A surface that mixes exposed charges with small hydrophobic patches poses a double problem: a binder has to cover the nonpolar atoms while offering partners to the polar groups it takes out of water. This site, on a DUF6900 domain-containing protein from Actinomycetes, was a largely helical surface of that kind, and the binder was a nanobody. All the structures and binding effects described here were predicted by computation, and none was measured in a laboratory.

Target sequence: MTTTMSREDLNQLLTEITNERFDYIPTLEQRLSDELDFHEVSIWGLRQILTQAFEAGLKAGNNGITTITD

Starting nanobody: EVQLVESGGGLVQPGGSLRLSCAASGFNLLFILGIGWVRRAPGKGEELVARLDLLTGTTSYADSVKGRFTISADISKNTAYLQMNSLRVEDTAVYYCAKVYVNTNSGRYYVDYWGQGTLVTVSS

In silico complex, binder last:
Amino acid sequence: MTTTMSREDLNQLLTEITNERFDYIPTLEQRLSDELDFHEVSIWGLRQILTQAFEAGLKAGNNGITTITD
Amino acid sequence: EVQLVESGGGLVQPGGSLRLSCAASGFNLLFILGIGWVRRAPGKGEELVARLDLLTGTTSYADSVKGRFTISADISKNTAYLQMNSLRVEDTAVYYCAKVYVNTNSGRYYVDYWGQGTLVTVSS
């Protein structure tokens, strides 16, 4: 039974959710450049990815995940 | 060591059926957004034949296989499946399991990881 999700797995999933909607955003890691780290997004796209992240949390919880580990 | 290992390919007559399996290791299907099947045939490019959105359970299929192929997954076994029915000669290809995401604006897909592939030959 899996009860934990690593921070690394979480970050990768959030990146996938983001990149699926905004393909010009390849990573959520800082690349230490304004051009690479700041992007315009639509309000509707932002709502979509936030909703998907919340739903991913619900799915994880329904499958027994109780903890995000560093 | 991320791996996707396909099995279930082989030789089958037209009208037959095959079930492909894709065992994932090194990562958990619970933690990814999408998994799919891509095929490559001689003289043709690649085609995403099926994708399962693991977050919503939503499936999508290429027009060439709709109604004949079904993608599914069993999270407890960390395994995805492709049920292929009513097979045709033109379905002959190497089938790859893939960790796949799809851009919702363009409809383009991107493959993060490929399996090794399993050959399906449909021939009388």

Numbering runs sequentially along each chain, without an antibody scheme. At the start, CDR1 supplied L30, F31 and L33, which lay against target residues including M5, I17, A60 and I65, while CDR2 met the target helix bearing Q52 and K59. The binder's R51 and K99 formed salt bridges with target E20 and E16, respectively. Each candidate was built on the best design so far, the template, and compared with it.

The first candidate carried Y101R in CDR3, where the tyrosine had hydrogen-bonded to target N19 and rested against N19 and E20. Predicted binding was improved, and this became the template. The arginine kept the bond to N19 and lay along target E16. A positive side chain probably suited this acidic stretch, even without a salt bridge.

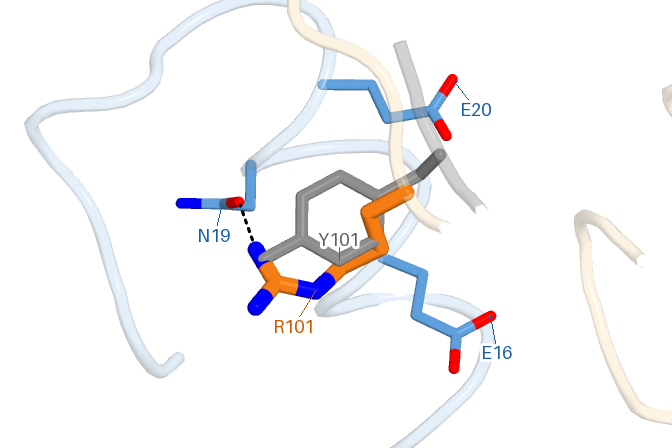
Y101R beside target E16, N19 and E20, with the old side chain gray, the new one orange and target residues blue. In every panel, a dashed line is a polar contact in that particular model; some don't hold up in repeat predictions, and the text doesn't count them.

L55I and G57D came together in CDR2. The leucine had touched target Q52, E55 and A56, and the glycine had no steady partner. Predicted affinity rose, and both mutations were carried forward. The isoleucine also reached target I17, the aspartate formed a salt bridge with target K59, and binder D53 no longer sat near the like charge of target E20. Packing, electrostatics or both could have been responsible.

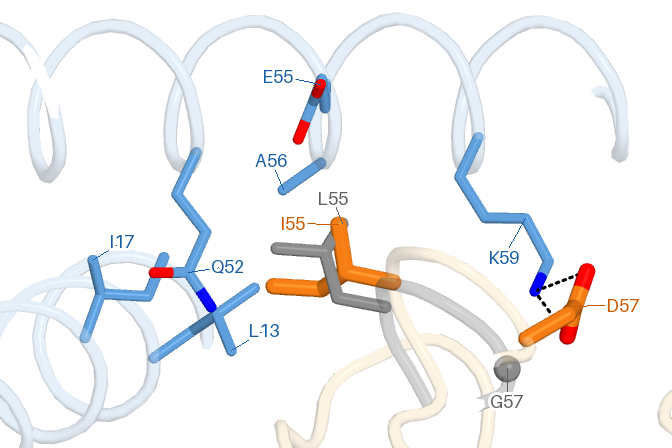
L55I and G57D with target L13, I17, Q52, E55, A56 and K59.

T58R changed a CDR2 threonine that made no lasting contact with the target. Predicted binding was essentially unchanged, and the template stayed. The arginine found no partner either, presumably because this position lay outside the interface.

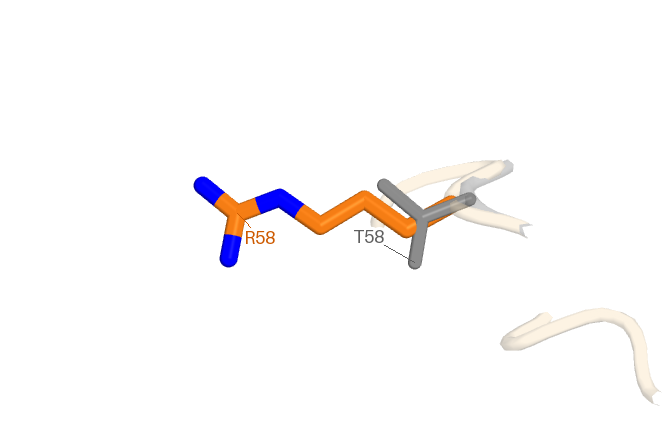
T58R, with no target residue close enough to be drawn.

In CDR3, V102I enlarged a residue whose backbone hydrogen-bonded to target E20. The mutation was predicted to be harmless but brought no clear gain, and it was not kept. Isoleucine made the same main-chain bond, to which an extra carbon apparently added little.

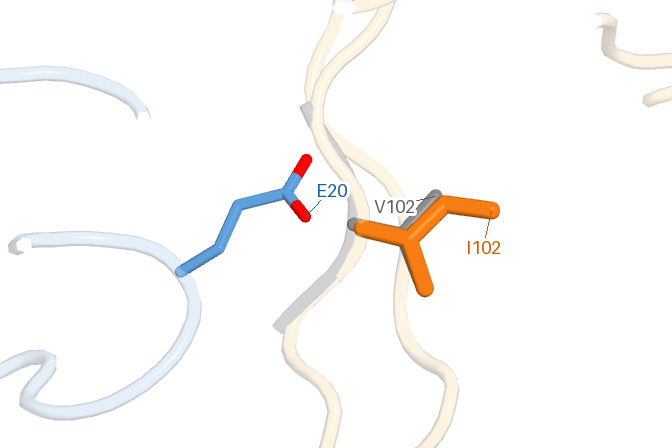
V102I next to target E20.

F31L replaced the CDR1 ring that sat against target M5, D9 and I65. The predicted effect was negative. Leucine still touched M5 and D9 but lost I65, suggesting that it was too small to span the patch.

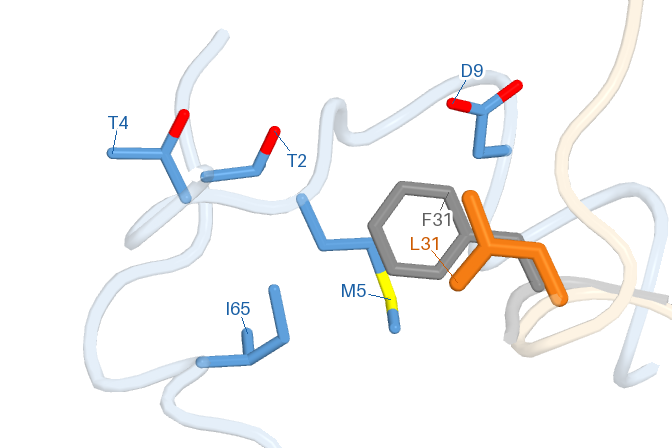
F31L among target T2, T4, M5, D9 and I65.

The next candidate paired L54Y with D57E in CDR2. Both old residues engaged target K59, the leucine through a backbone hydrogen bond and the aspartate through a salt bridge. Predicted affinity fell sharply. Glutamate preserved the bridge, but the tyrosine only grazed K59, without the backbone bond, and binder L30 lost target A60. The pair may have disturbed the fit around the lysine, though this candidate could not apportion the blame.

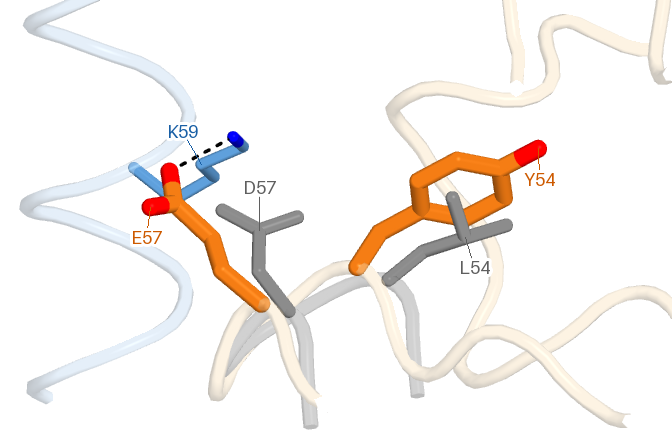
L54Y and D57E around target K59.

L30H altered the CDR1 leucine nestled against target K59, A60, N63 and I65. It was computed to be strongly unfavorable. Histidine retained only N63, probably because a flat, polar ring was a poor substitute for an aliphatic group beside alanine, isoleucine and the hydrocarbon stem of lysine.

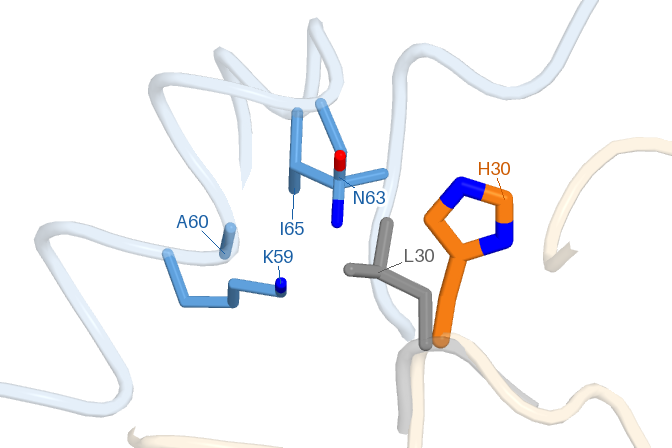
L30H with target K59, A60, N63 and I65.

L54Y was then made alone, at the residue whose backbone bonded to target K59. Predicted binding was reduced. The tyrosine kept that bond and even leaned against the lysine, so the contacts did not explain the loss. The drop was smaller than with D57E alongside, hinting that the longer acid had added a cost in that pair.

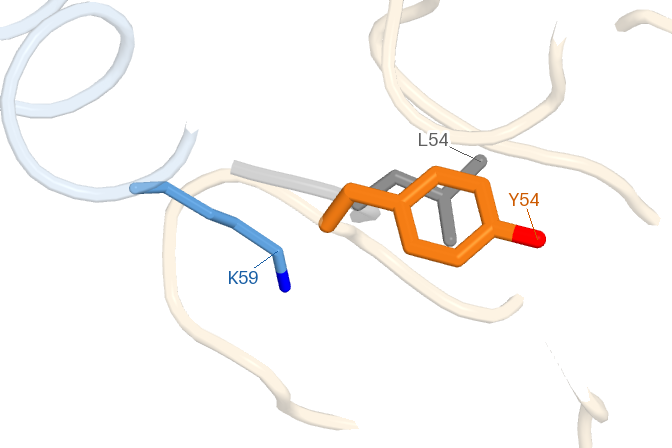
L54Y beside target K59.

I55Y put an aromatic ring where the CDR2 isoleucine had touched target I17, Q52, E55 and A56. This was predicted to be harmful. Tyrosine gained hydrogen bonds to target E55 and the backbone of Q52 but gave up I17. Such bonds compete with water, and they may not have repaid the lost hydrophobic contact.

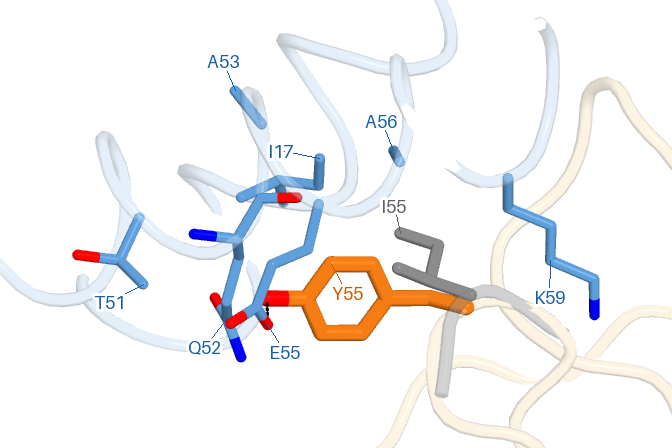
I55Y with target I17, Q52, E55, A56 and their neighbours.

N28S and L30Q were combined in CDR1, where the asparagine had just brushed target T2 and the leucine had lain against target K59, A60, N63 and I65. Predicted binding was greatly reduced. Serine had no stable contact, and glutamine exchanged the leucine's packing for a hydrogen bond to N63. By analogy with L30H, losing the leucine was the likelier cause, although neither mutation was tested alone.

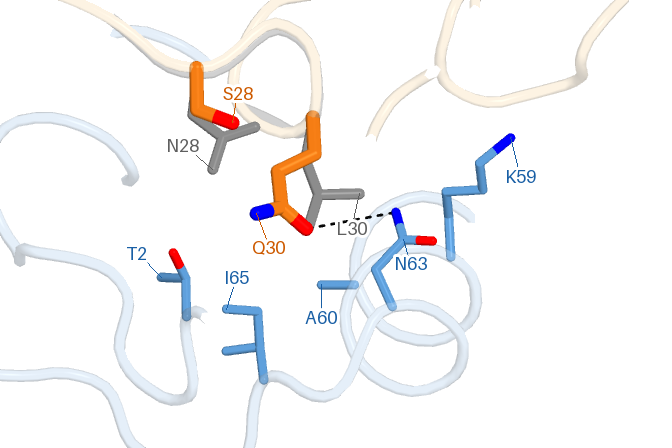
N28S and L30Q with target T2, K59, A60, N63 and I65.

T104R changed a CDR3 threonine that hydrogen-bonded to the backbone of target E20 through both its main chain and its side chain. The predicted effect was neutral, so the threonine stayed. Arginine kept the main-chain bond, lay against target E20 and R21 and formed a salt bridge with E20, while binder R101 lost a contact with that glutamate. The gains and losses seemed to cancel.

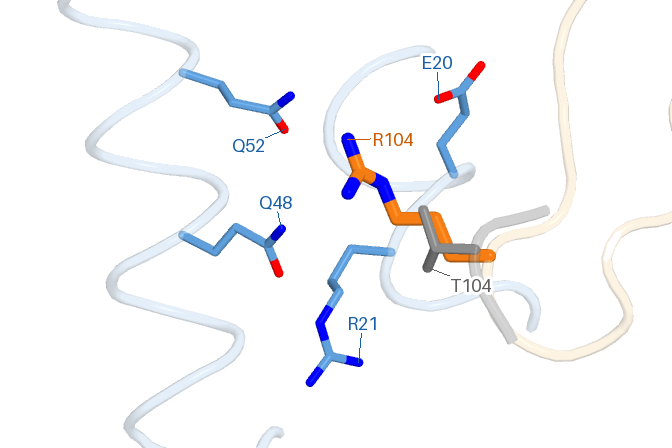
T104R near target E20, R21, Q48 and Q52.

D53N removed the charge from a CDR2 aspartate that had only skimmed target Q52. It was computed to be favorable and joined the template. The asparagine hydrogen-bonded to Q52, although binder R101 lost its contact with target E20. An amide can donate a hydrogen bond where a carboxylate cannot, and a neutral group was probably also easier to hold near an acidic surface.

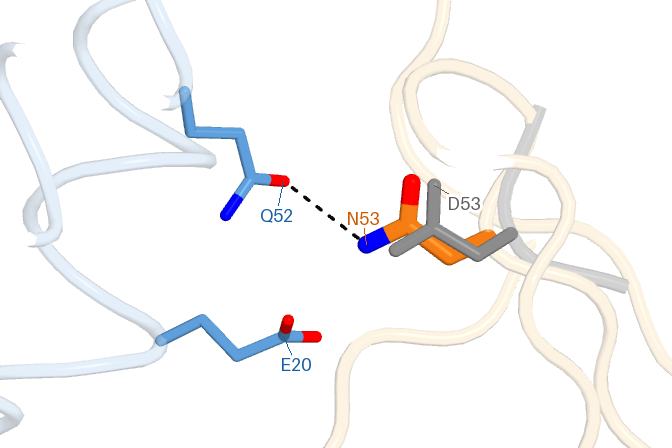
D53N with target E20 and Q52.

On this template, F31L was paired with R51L in CDR2. The phenylalanine had covered target M5, D9 and I65, and the arginine had formed a salt bridge with target E20. The predicted effect was strongly negative. Binder L31 again missed I65, and L51 had no steady partner. Binder L33 also lost its backbone bond to target E16 and its contact with I17, and binder N53 let go of target Q52. Since F31L alone had cost less on the previous template, removing the bridge probably added to the damage.

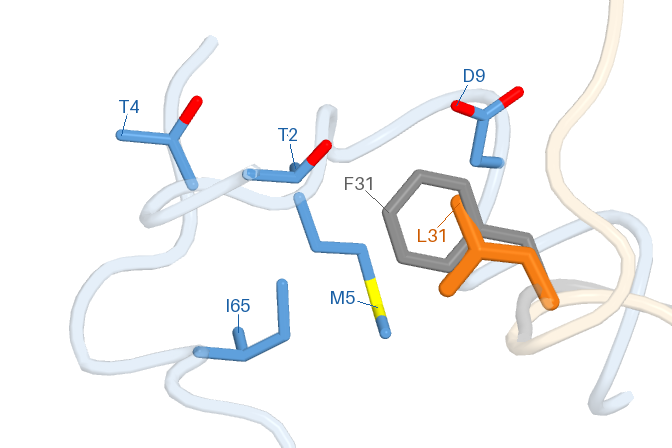
F31L, from the pair with R51L, among target T2, T4, M5, D9 and I65.

R101H replaced the CDR3 arginine that lay along target E16 and bonded to N19. Predicted affinity held about level, and the arginine was retained. Histidine kept the E16 contact without the hydrogen bond, which suggested that the bond to N19 contributed little.

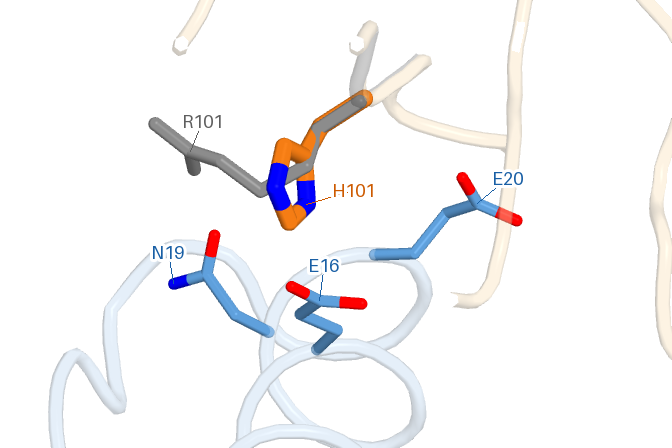
R101H beside target E16, N19 and E20.

I55Y and T56N changed neighbours in CDR2, the isoleucine touching target I17, Q52, E55 and A56 and the threonine resting on Q52. Together they were predicted to be very harmful. This time the tyrosine lay against target L13, A56 and K59, while the asparagine made only glancing contact with Q52 and E55. The bonds from binder L33 to target E16 and from binder N53 to target Q52 disappeared. The ring again failed to meet I17, and T56N may have compounded the poor fit.

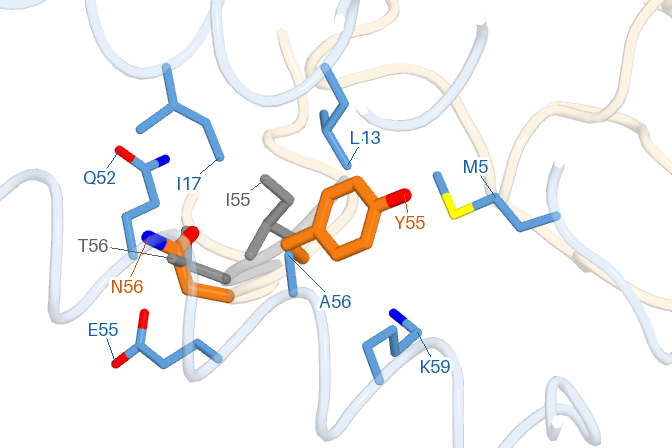
I55Y and T56N with target M5, L13, I17, Q52, E55, A56 and K59.

Another candidate combined F31L with L54P, altering the ring on target M5, D9 and I65 and the residue whose backbone bonded to target K59. Predicted affinity dropped steeply. Proline kept the bond, and binder L31 held M5 and I65 but not D9. Binder L30 came away from target A60 and I65, while binder L33 gained target L13 and lost its bond to E16. Proline's rigidity, together with the smaller leucine, may have unsettled CDR1.

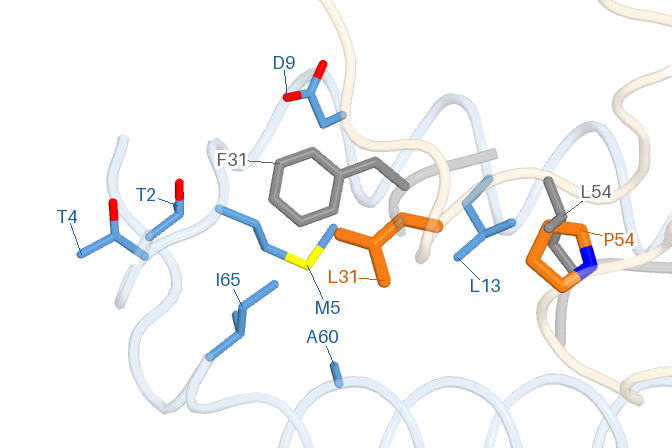
F31L and L54P with target M5, D9, L13, A60, I65 and nearby residues.

F31R came with I55L, replacing the phenylalanine on target M5, D9 and I65 and the isoleucine on target I17, Q52, E55 and A56. The pair was computed to be highly unfavorable. The nanobody adopted a different pose, with the arginine against target T3 and the leucine against target L13, K59 and A60. Leucine had been compatible with the original pose in the starting design, so a charge on the hydrophobic patch was the likelier culprit.

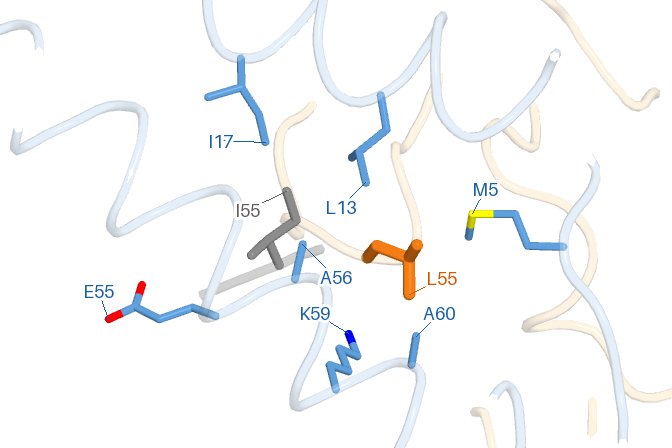
I55L, from the pair with F31R, with target M5, L13, I17, E55, A56, K59 and A60.

L30W enlarged the CDR1 leucine that contacted target K59, A60, N63 and I65. Predicted binding was much reduced. Tryptophan touched the same residues, and binder R101 regained target E20, but binder F31 lost target I65, and binder L33 and N53 lost their bonds to target E16 and Q52. The indole appeared to make room for itself at the expense of the surrounding interface.

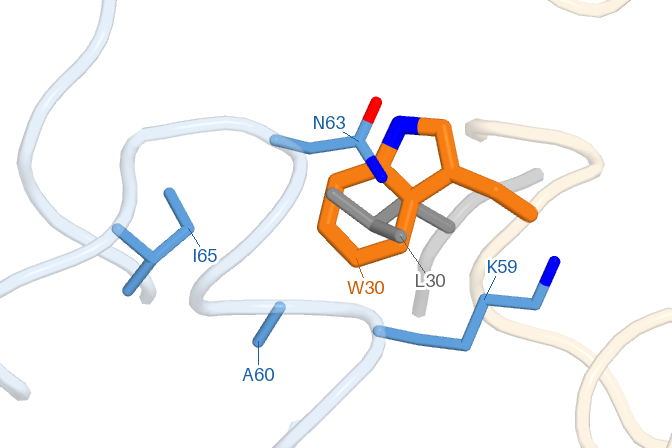
L30W against target K59, A60, N63 and I65.

F31Q put an amide in place of the ring that covered target M5, D9 and I65. Predicted affinity fell a long way. The pose shifted, and the glutamine touched target T3 and bonded to the backbone of T4. Binder L30 left target K59 and A60, while binder L33 lost its bond to target E16 and picked up D9, Q12 and L13. The phenylalanine had probably been holding CDR1 in register.

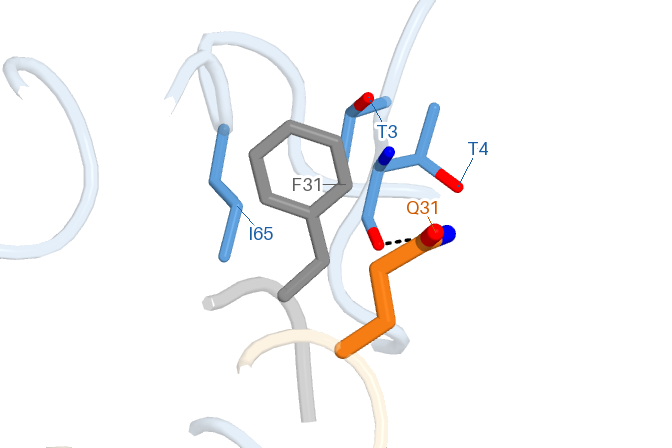
F31Q with target T3, T4 and I65, the old binder laid onto the new pose.

The best design overall was the template carrying Y101R, L55I, G57D and D53N. Its predicted binding was greatly improved over the start, and its interface was modelled with moderate confidence.

Final nanobody: EVQLVESGGGLVQPGGSLRLSCAASGFNLLFILGIGWVRRAPGKGEELVARLNLITDTTSYADSVKGRFTISADISKNTAYLQMNSLRVEDTAVYYCAKVRVNTNSGRYYVDYWGQGTLVTVSS

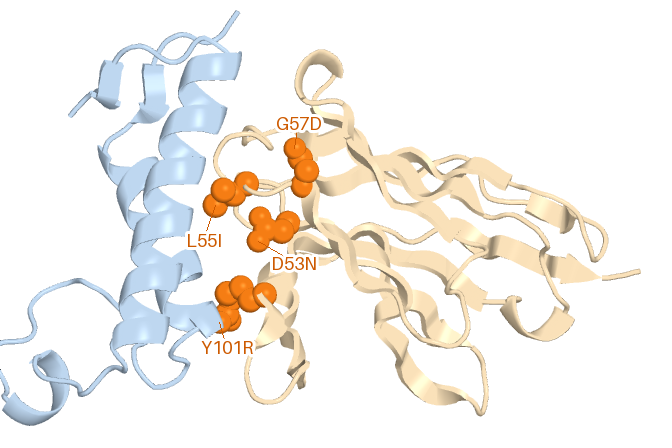
The whole final complex, with the target pale blue, the binder pale orange and the side chains that differ from the start as orange spheres.

Against this target, the predictions favored closely fitted hydrophobic side chains bordered by complementary polar ones. On the binder, that meant leucine at 30 against target A60 and I65, phenylalanine at 31 across target M5, D9 and I65, and isoleucine at 55 reaching target I17. Leucine was preferred to tyrosine at 54. Binder L33 was never mutated, but its backbone bond to target E16 vanished in several of the poorest candidates.

Around that core, the favored design faced target E16 and E20 with the basic R51, K99 and R101, although histidine served about as well at 101. It offered target Q52 a neutral amide at 53 and target K59 an aspartate at 57, whose benefit was seen only together with L55I. The substitutions at binder 58, 102 and 104 made little difference. The predictions argued against polar residues at 30 or 31, a smaller side chain at 31, bulky rings at 30, 54 or 55, and probably the loss of R51. They also disfavored trading a fitted hydrophobic contact for a new hydrogen bond.